The starting design was an antibody Fv modelled against a cyanobacterial DUF433 domain-containing protein, with loops from both chains resting on a largely helical surface.

Target sequence: MRTKLHARTIQKTPGVCGGQARIRNTRIPVWTLVSFHQQGADSTELLRNYPSLIPADLDAAWAYYQENQTEIDQIIQDDLAHG

Starting design: VH: QVQLQQSGAELARPGASVKLSCKASGYTFTSSLMQWLKQRPGQGLEWIGAINPKNDKTKFTQKFKDKATLTADKSSTTAYMQLSSLASEDSAVYYCARFSFKNFSLDYWGQGTTLTVSS VL: QAVVTQESALTTSPGETVTLTCRSSTGADTIFHLVNWVQEKPDHLFTGLIGGTSNRVPGVPARFSGSLIGDKAALIITGAQTEDEAIYFCALLLGLYAVFGGGTKLTVL

Predicted structure:
């Protein structure tokens, strides 16, 4: 159930967000949410500033990160490096 | 009332280092990130990096990761940026700005510190 | 690498509504990444206006609002005042990293 729900909520589509994991059919990458969260943003702050998201979307992003840490950590690191 | 007070203008020679300061007041220093920005004459703003004063974690762009060092002193509520191996392209105005997660905003800015690097 | 584009200059009059725009070179990034608007007045006086694309910083006058219009972010000043003459920067937040536009010089005559 949880794995199937995460697959429906998290998508990778060639040509969208550089093919990176994103929330549903939005252009909100998982790595962006994880990056802000790691720096101290809580779920209330994230939902206020991403009004298209619901709490289940954040739960899916966190679960995706737990299962794909190397992928997401590398994207966060590479994005800052391209600065 | 939130205030960021930056250190005064700096004149430096190529190859030297400088340490710029940003004294924060009017809020809980560890509750927000401190970000640093560069503005060259006649140009826009360029993001350098950020520090979380709560845990001292830092992030930088690739351009600045070997140029800048960010630190924070909780007891004096002061953030610092050290710039090393100075060159003429480092001549700019440098700003500290508070990043608040409340509105995901750079809401309060220091007055800027002018750095001039000349031989 | 994304380039953030703003009008270089706009002119308005007191009481008029003026819209400043901000667009990423890829367009779509503007829609889905959070936008900041920052005001620069003479002598390097920077003030945050809008964060999270549409959330007004406390203390900022209600005439300032932020929104999305198509593939652009917009700063709307409803009923411009002479003291609104300034340079306005937008920044696109990519995680903690911010990409700034070149700024719009607003003249109020």
């Amino acid at each position: 159930m949880r794995t199937k729900l995460h697959a429906r909520t998290i998508q990778k589509t060639p040509g969208v967000c550089g093919g990176q994991a994103r929330i549903r059919n939005t252009r909100i990458p998982v790595w962006t949410l994880v990056s802000f969260h790691q720096q101290g943003a809580d779920s209330t702050e994230l939902l206020r500033n991403y009004p298209s998201l619901i709490p289940a979307d954040l739960d899916a992003a966190w679960a995706y990160y737990q299962e794909n840490q190397t992928e997401i950590d590398q994207i966060i690191q590479d994005d800052l490096a391209h600065g | 009332q939130v205030q960021l007070q930056q250190s005064g203008a700096e004149l430096a020679r190529p190859g030297a280092s400088v340490k710029l300061s940003c004294k924060a007041s009017g809020y809980t220093f560890t509750s927000s990130l401190m970000q640093w920005l560069k503005q060259r004459p006649g140009q826009g703003l360029e993001w350098i990096g950020a520090i979380n004063p709560k845990n001292d974690k830092t992030k930088f762009t690739q351009k600045f990761k070997d140029k800048a060092t960010l630190t924070a002193d909780k007891s004096s509520t002061t953030a610092y940026m050290q710039l090393s191996s100075l060159a003429s392209e480092d001549s700019a105005v440098y700003y500290c700005a508070r990043f608040s997660f409340k509105n995901f905003s750079l809401d309060y800015w220091g007055q800027g510190t002018t750095l001039t690097v000349s031989s | 690498q994304a380039v953030v584009t703003q009008e270089s200059a706009l002119t308005t009059s007191p009481g008029e509504t003026v819209t400043l725009t901000c667009r990423s070179s890829t367009g779509a990034d503007t829609i889905f990444h959070l936008v900041n608007w920052v005001q620069e007045k003479p002598d390097h006086l920077f003030t945050g206006l809008i964060g999270g694309t549409s959330n007004r910083v406390p203390g900022v006058p209600a005439r300032f609002s932020g929104s999305l219009i198509g593939d652009k972010a917009a700063l709307i000043i409803t009923g411009a005042q002479t003291e609104d003459e300034a340079i306005y920067f937008c920044a696109l937040l990519l995680g903690l990293y911010a990409v700034f536009g070149g700024g719009t010089k607003l003249t109020v005559l």

Nothing was measured in a laboratory: the structures were predicted, and each effect was judged from a model's assessment of the interface. Numbering runs sequentially along each chain. Binder residues carry the label VH or VL, and unlabelled residues belong to the target.

In CDR-H3, VH F101 lay against Q39, G40, A41 and E45, and VH F104 against F36, A41, E45, L46 and N49. The backbone of VH K102 hydrogen-bonded to R48 and N49, and VH N52 bonded to the backbone of Q39. On the light-chain side, VL F32 met R27, VL L34 covered N49 and Y50, VL N55 bonded to N49, and VL L96 touched F36 and Q39. This design was the first baseline, the best so far on which each round was built and against which it was compared.

Round 1 combined VL A28->L in CDR-L1 with VL G52->H in CDR-L2, and the predicted effect was negative. The histidine settled against N49, which the glycine had only grazed, while the leucine lost the alanine's faint contact with R27. VH F101 also left Q39, and VH F104 left E45. The added bulk may have disturbed the fit of CDR-H3, though neither edit could be singled out.

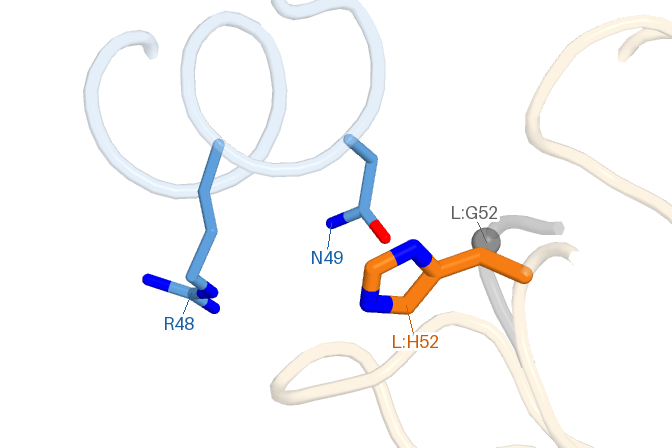
VL G52->H beside R48 and N49, with the old side chain gray, the new one orange and target residues blue. Here and below, any dashes link polar atoms that lie close in one sampled model; the description keeps to bonds found in a majority of the models.

Round 2 tried VL F32->V in CDR-L1, with a neutral predicted effect. Valine rested on R27 as phenylalanine had, which suggested that this contact did not need an aromatic ring. The baseline stayed as it was.

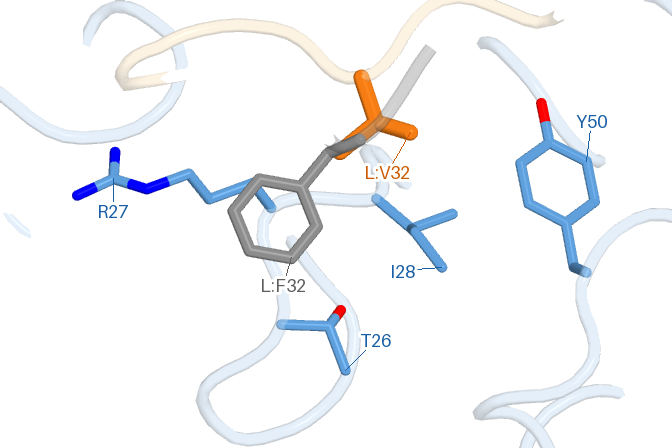
VL F32->V with target residues T26, R27, I28 and Y50.

In round 3, VL L96->M in CDR-L3 had a positive predicted effect. Leucine had lain against F36 and Q39; methionine kept only the Q39 packing but added a hydrogen bond to that residue through its own backbone. An unbranched, flexible side chain may have let the loop settle where this bond could form. The edit entered the baseline.

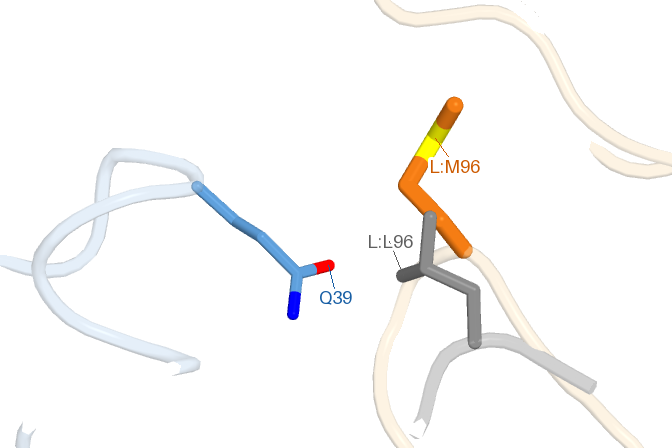
VL L96->M next to Q39, with the old binder laid onto the new pose.

Round 4 paired VL F32->G with VL N55->H in CDR-L2, and the predicted effect was positive. The phenylalanine no longer had a steady contact in the baseline, and glycine merely brushed R27, I28, P29 and Y50. Histidine exchanged the asparagine's bond to N49 for a bond to the backbone of R48 and packing against that residue, a dual role suited to a polar ring. The pose shifted, bringing VH F101 onto F36, VH N103 into a bond with R48 and VL A28 onto R27. Both edits were carried forward, their separate contributions unknown.

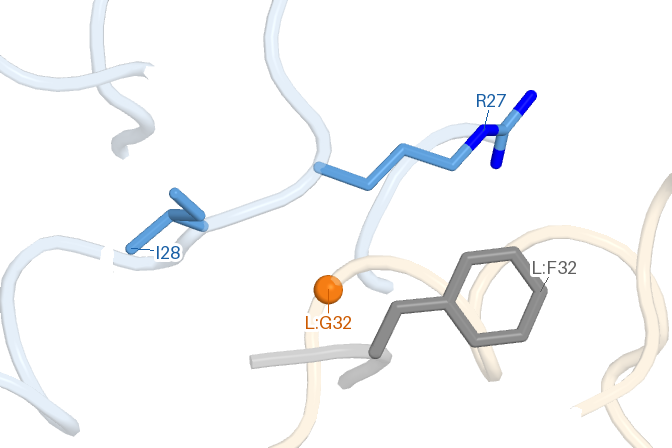
VL F32->G near R27 and I28, with the old binder laid onto the new pose.

For VL I31->D, the CDR-L1 edit of round 5, the predicted effect was negative. Isoleucine had leaned on R27, whereas aspartate touched I28 and hydrogen-bonded to S52 and the R27 backbone. Meanwhile VH F101 lost F36, VL A28 lost R27, and VL D29 lost a bond to the backbone of C17. The new bonds apparently did not repay these losses and the cost of stripping water from a carboxylate.

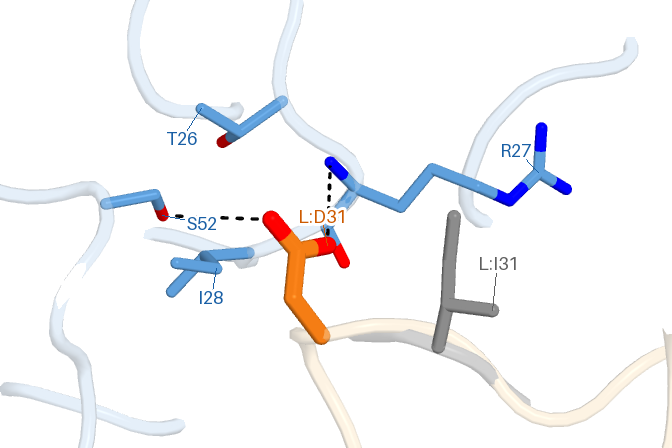
VL I31->D among T26, R27, I28 and S52.

Round 6 introduced VL G32->D and, in CDR-L3, VL L93->Y; together they had a negative predicted effect. Aspartate formed a salt bridge with R27, where glycine had made only a glancing contact. Tyrosine, however, failed to keep the leucine's hold on F36, and the neighbouring contacts lost in round 5 disappeared again. Either edit could have been responsible, but complementary charge was not enough to carry the pair.

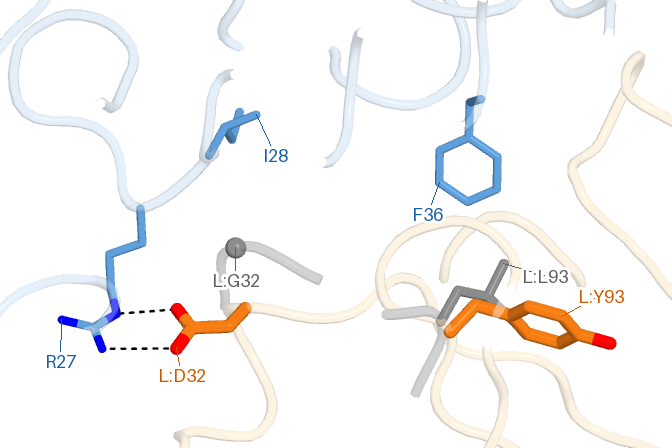
VL G32->D and VL L93->Y with R27, I28 and F36.

VL G32->V and VL M96->E followed in round 7, and the predicted effect was again negative. Valine made firmer contact with R27 and I28 than glycine had. Glutamate stayed on Q39 and bonded to S35 but gave up F36, which methionine touched in this baseline. A charge beside that aromatic ring may have been costly, though the valine's share was unresolved. The round 4 design remained the baseline.

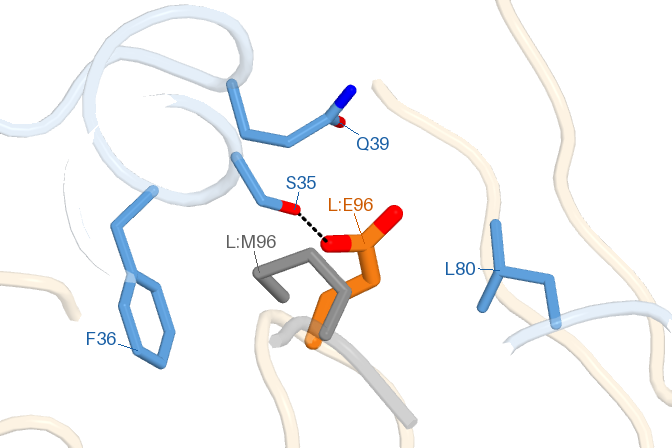
VL M96->E with S35, F36, Q39 and L80.

Round 8 made the edits VL L34->P in CDR-L1 and VL L93->K, for a positive predicted effect. Proline kept the leucine's contact with Y50 but released N49. Lysine preserved the packing on F36, as its long hydrocarbon stem allows. The gains appeared in CDR-H2, where VH N52 and VH N55 formed new hydrogen bonds to Q39 and VH K57 came to rest against it. The pair may thus have acted indirectly, by adjusting how the Fv sat. Both edits joined the baseline.

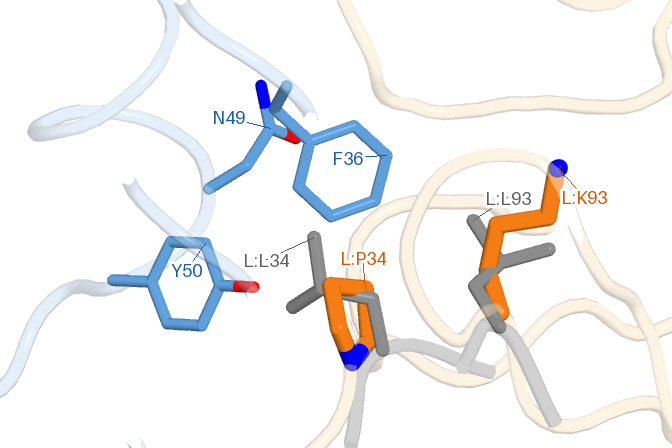
VL L34->P and VL L93->K with F36, N49 and Y50.

In round 9, VH K102->R and VH N103->D in CDR-H3 came out neutral in predicted effect. Arginine retained the backbone bonds to R48 and N49 but put its positive charge close to R48. Aspartate turned the asparagine's marginal contact into a salt bridge with that same residue. Attraction and repulsion may have cancelled, or both may have mattered little. Neither edit was kept.

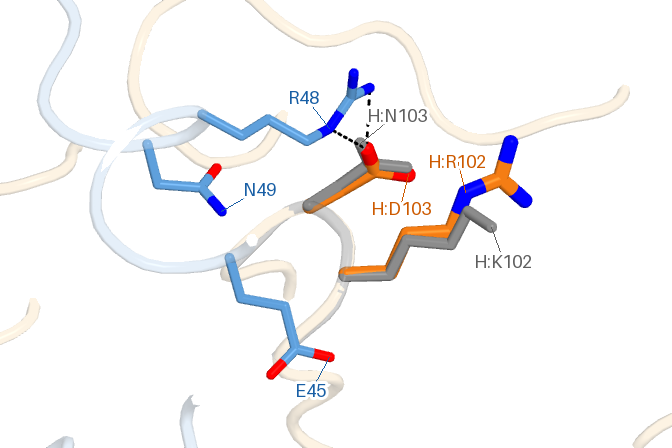
VH K102->R and VH N103->D beside E45, R48 and N49.

Round 10 coupled VH S100->P in CDR-H3 with VL D29->I in CDR-L1, and the predicted effect was strongly negative. Neither position had a steady target contact before or after, so direct interactions did not explain it. The CDR-H2 contacts gained in round 8 vanished, however. Proline restricts the backbone, and replacing an aspartate can remove bonds within a loop, so altered loop shape was a plausible cause.

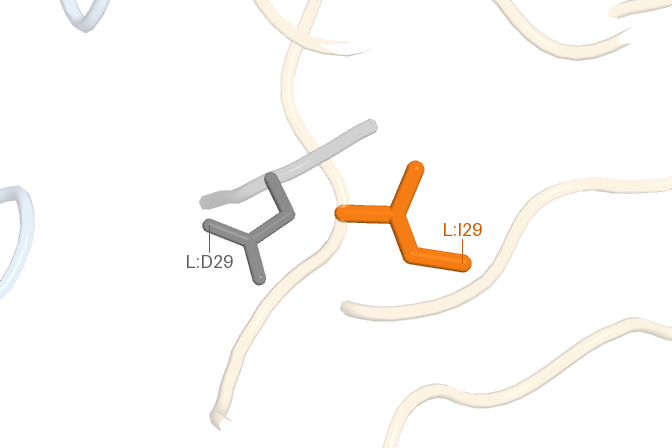
VL D29->I, with no target residue close enough to be drawn.

VH F99->G and VH F104->L, both in CDR-H3, gave round 11 a strongly negative predicted effect. Glycine abandoned the phenylalanine's contact with F36. Leucine still reached F36 and N49 but no longer A41, E45 or L46. VH N55 and VH K57 also slipped off Q39. Removing both rings probably left the surface around F36 poorly filled.

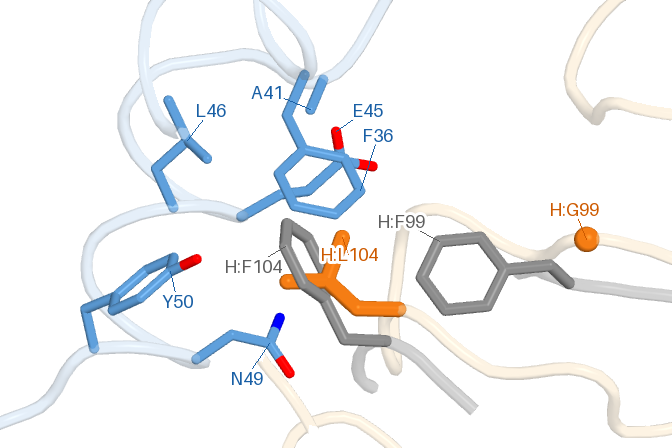
VH F104->L and VH F99->G with F36, A41, E45, L46, N49 and Y50.

In round 12, the lone edit VH F101->G had a strongly negative predicted effect. Phenylalanine had covered Q39, G40 and A41 while its backbone bonded to N49; glycine only skimmed the surface and lost that bond. The bonds from VH N52 and VH N55 to Q39 broke too, and new contacts elsewhere did not compensate. The ring seemed both to cover this turn of the target and to help hold Q39 against CDR-H2.

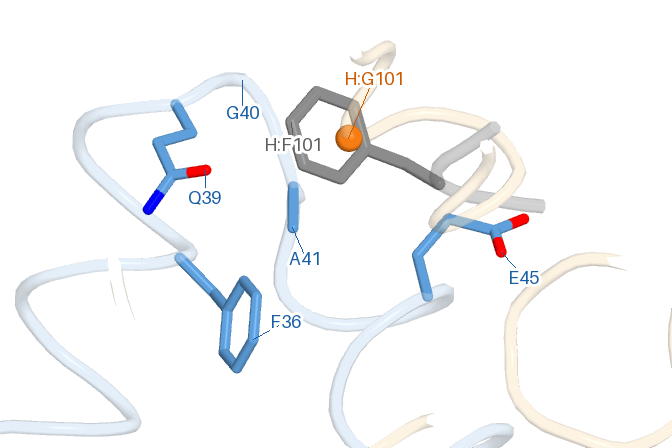
VH F101->G with F36, Q39, G40, A41 and E45.

Round 13 joined VH N103->D to VL H33->Q in CDR-L1, and the predicted effect was neutral. Glutamine traded the histidine's packing on P29 for a bond to the R27 backbone. The aspartate again formed a salt bridge with R48, and again brought no net gain, this time without an added arginine beside it. The baseline was unchanged.

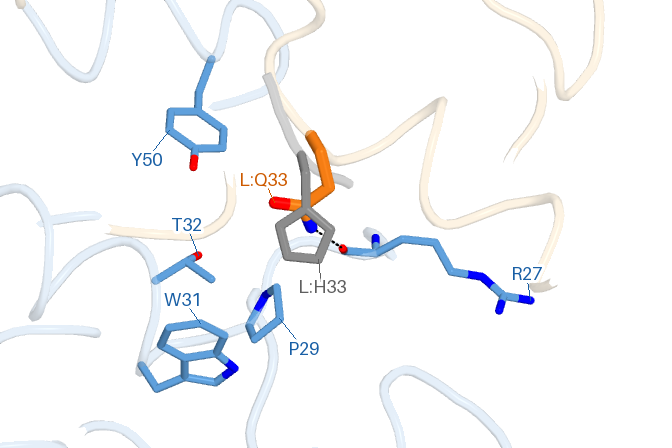
VL H33->Q with R27, P29, W31, T32 and Y50.

Round 14 tested VH F104->L alone, and its predicted effect was negative. As before, leucine kept F36 and N49 while losing A41, E45 and L46, so hydrophobicity without the ring's reach appeared insufficient. The setback was smaller than in round 11, implying that removing VH F99 had added to the damage there.

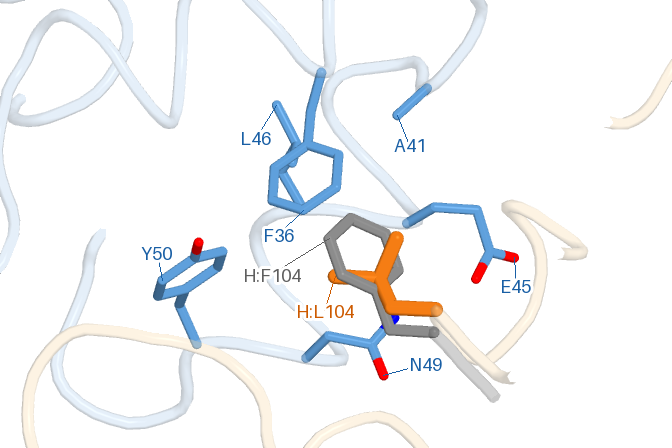
VH F104->L with F36, A41, E45, L46, N49 and Y50.

With VH F99->Y and VH F101->S in round 15, the predicted effect was strongly negative. Tyrosine maintained the contact with F36. Serine touched only Q39, losing G40, A41 and the backbone bond to N49, and the CDR-H2 bonds to Q39 broke. The resemblance to round 12 pointed to the missing VH F101 ring, although a cost from the tyrosine could not be excluded.

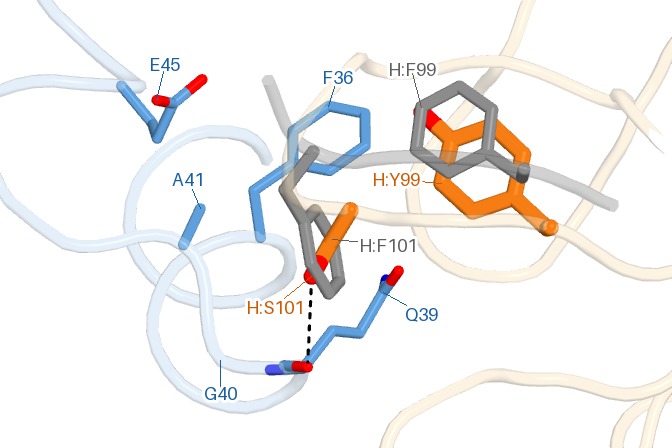
VH F101->S and VH F99->Y with F36, Q39, G40, A41 and E45.

The best design overall was that of round 8, carrying VL F32->G, VL L34->P, VL N55->H, VL L93->K and VL L96->M. Its interface was confidently modelled, and the predicted effect relative to the start was strongly positive.

Final design: VH: QVQLQQSGAELARPGASVKLSCKASGYTFTSSLMQWLKQRPGQGLEWIGAINPKNDKTKFTQKFKDKATLTADKSSTTAYMQLSSLASEDSAVYYCARFSFKNFSLDYWGQGTTLTVSS VL: QAVVTQESALTTSPGETVTLTCRSSTGADTIGHPVNWVQEKPDHLFTGLIGGTSHRVPGVPARFSGSLIGDKAALIITGAQTEDEAIYFCALKLGMYAVFGGGTKLTVL

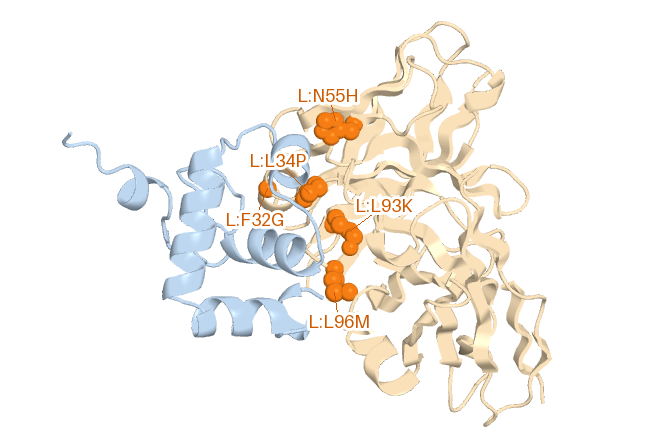
The whole final complex, with the target pale blue, the binder pale orange and side chains that differ from the start as orange spheres.

For this target, the predictions favored an aromatic CDR-H3: VH F101 over Q39, G40 and A41, VH F104 spanning F36, A41, E45, L46 and N49, and probably a ring at VH position 99 against F36. They favored surrounding Q39 with the hydrogen-bonding amides of VH N52 and VH N55 and the flexible, nonpolar VL M96. The other retained edits were supported only as pairs: glycine at VL 32 with a histidine at VL 55 against R48, and proline at VL 34 on Y50 with a lysine at VL 93 on F36. The changes to avoid were shrinking the CDR-H3 rings, putting aspartate at VL 31, and combining VH S100->P with VL D29->I. No design that added a salt bridge to R27 or R48 improved on its baseline, so the predictions favored preserving the packing around F36 and the bonds to Q39 over matching those charges.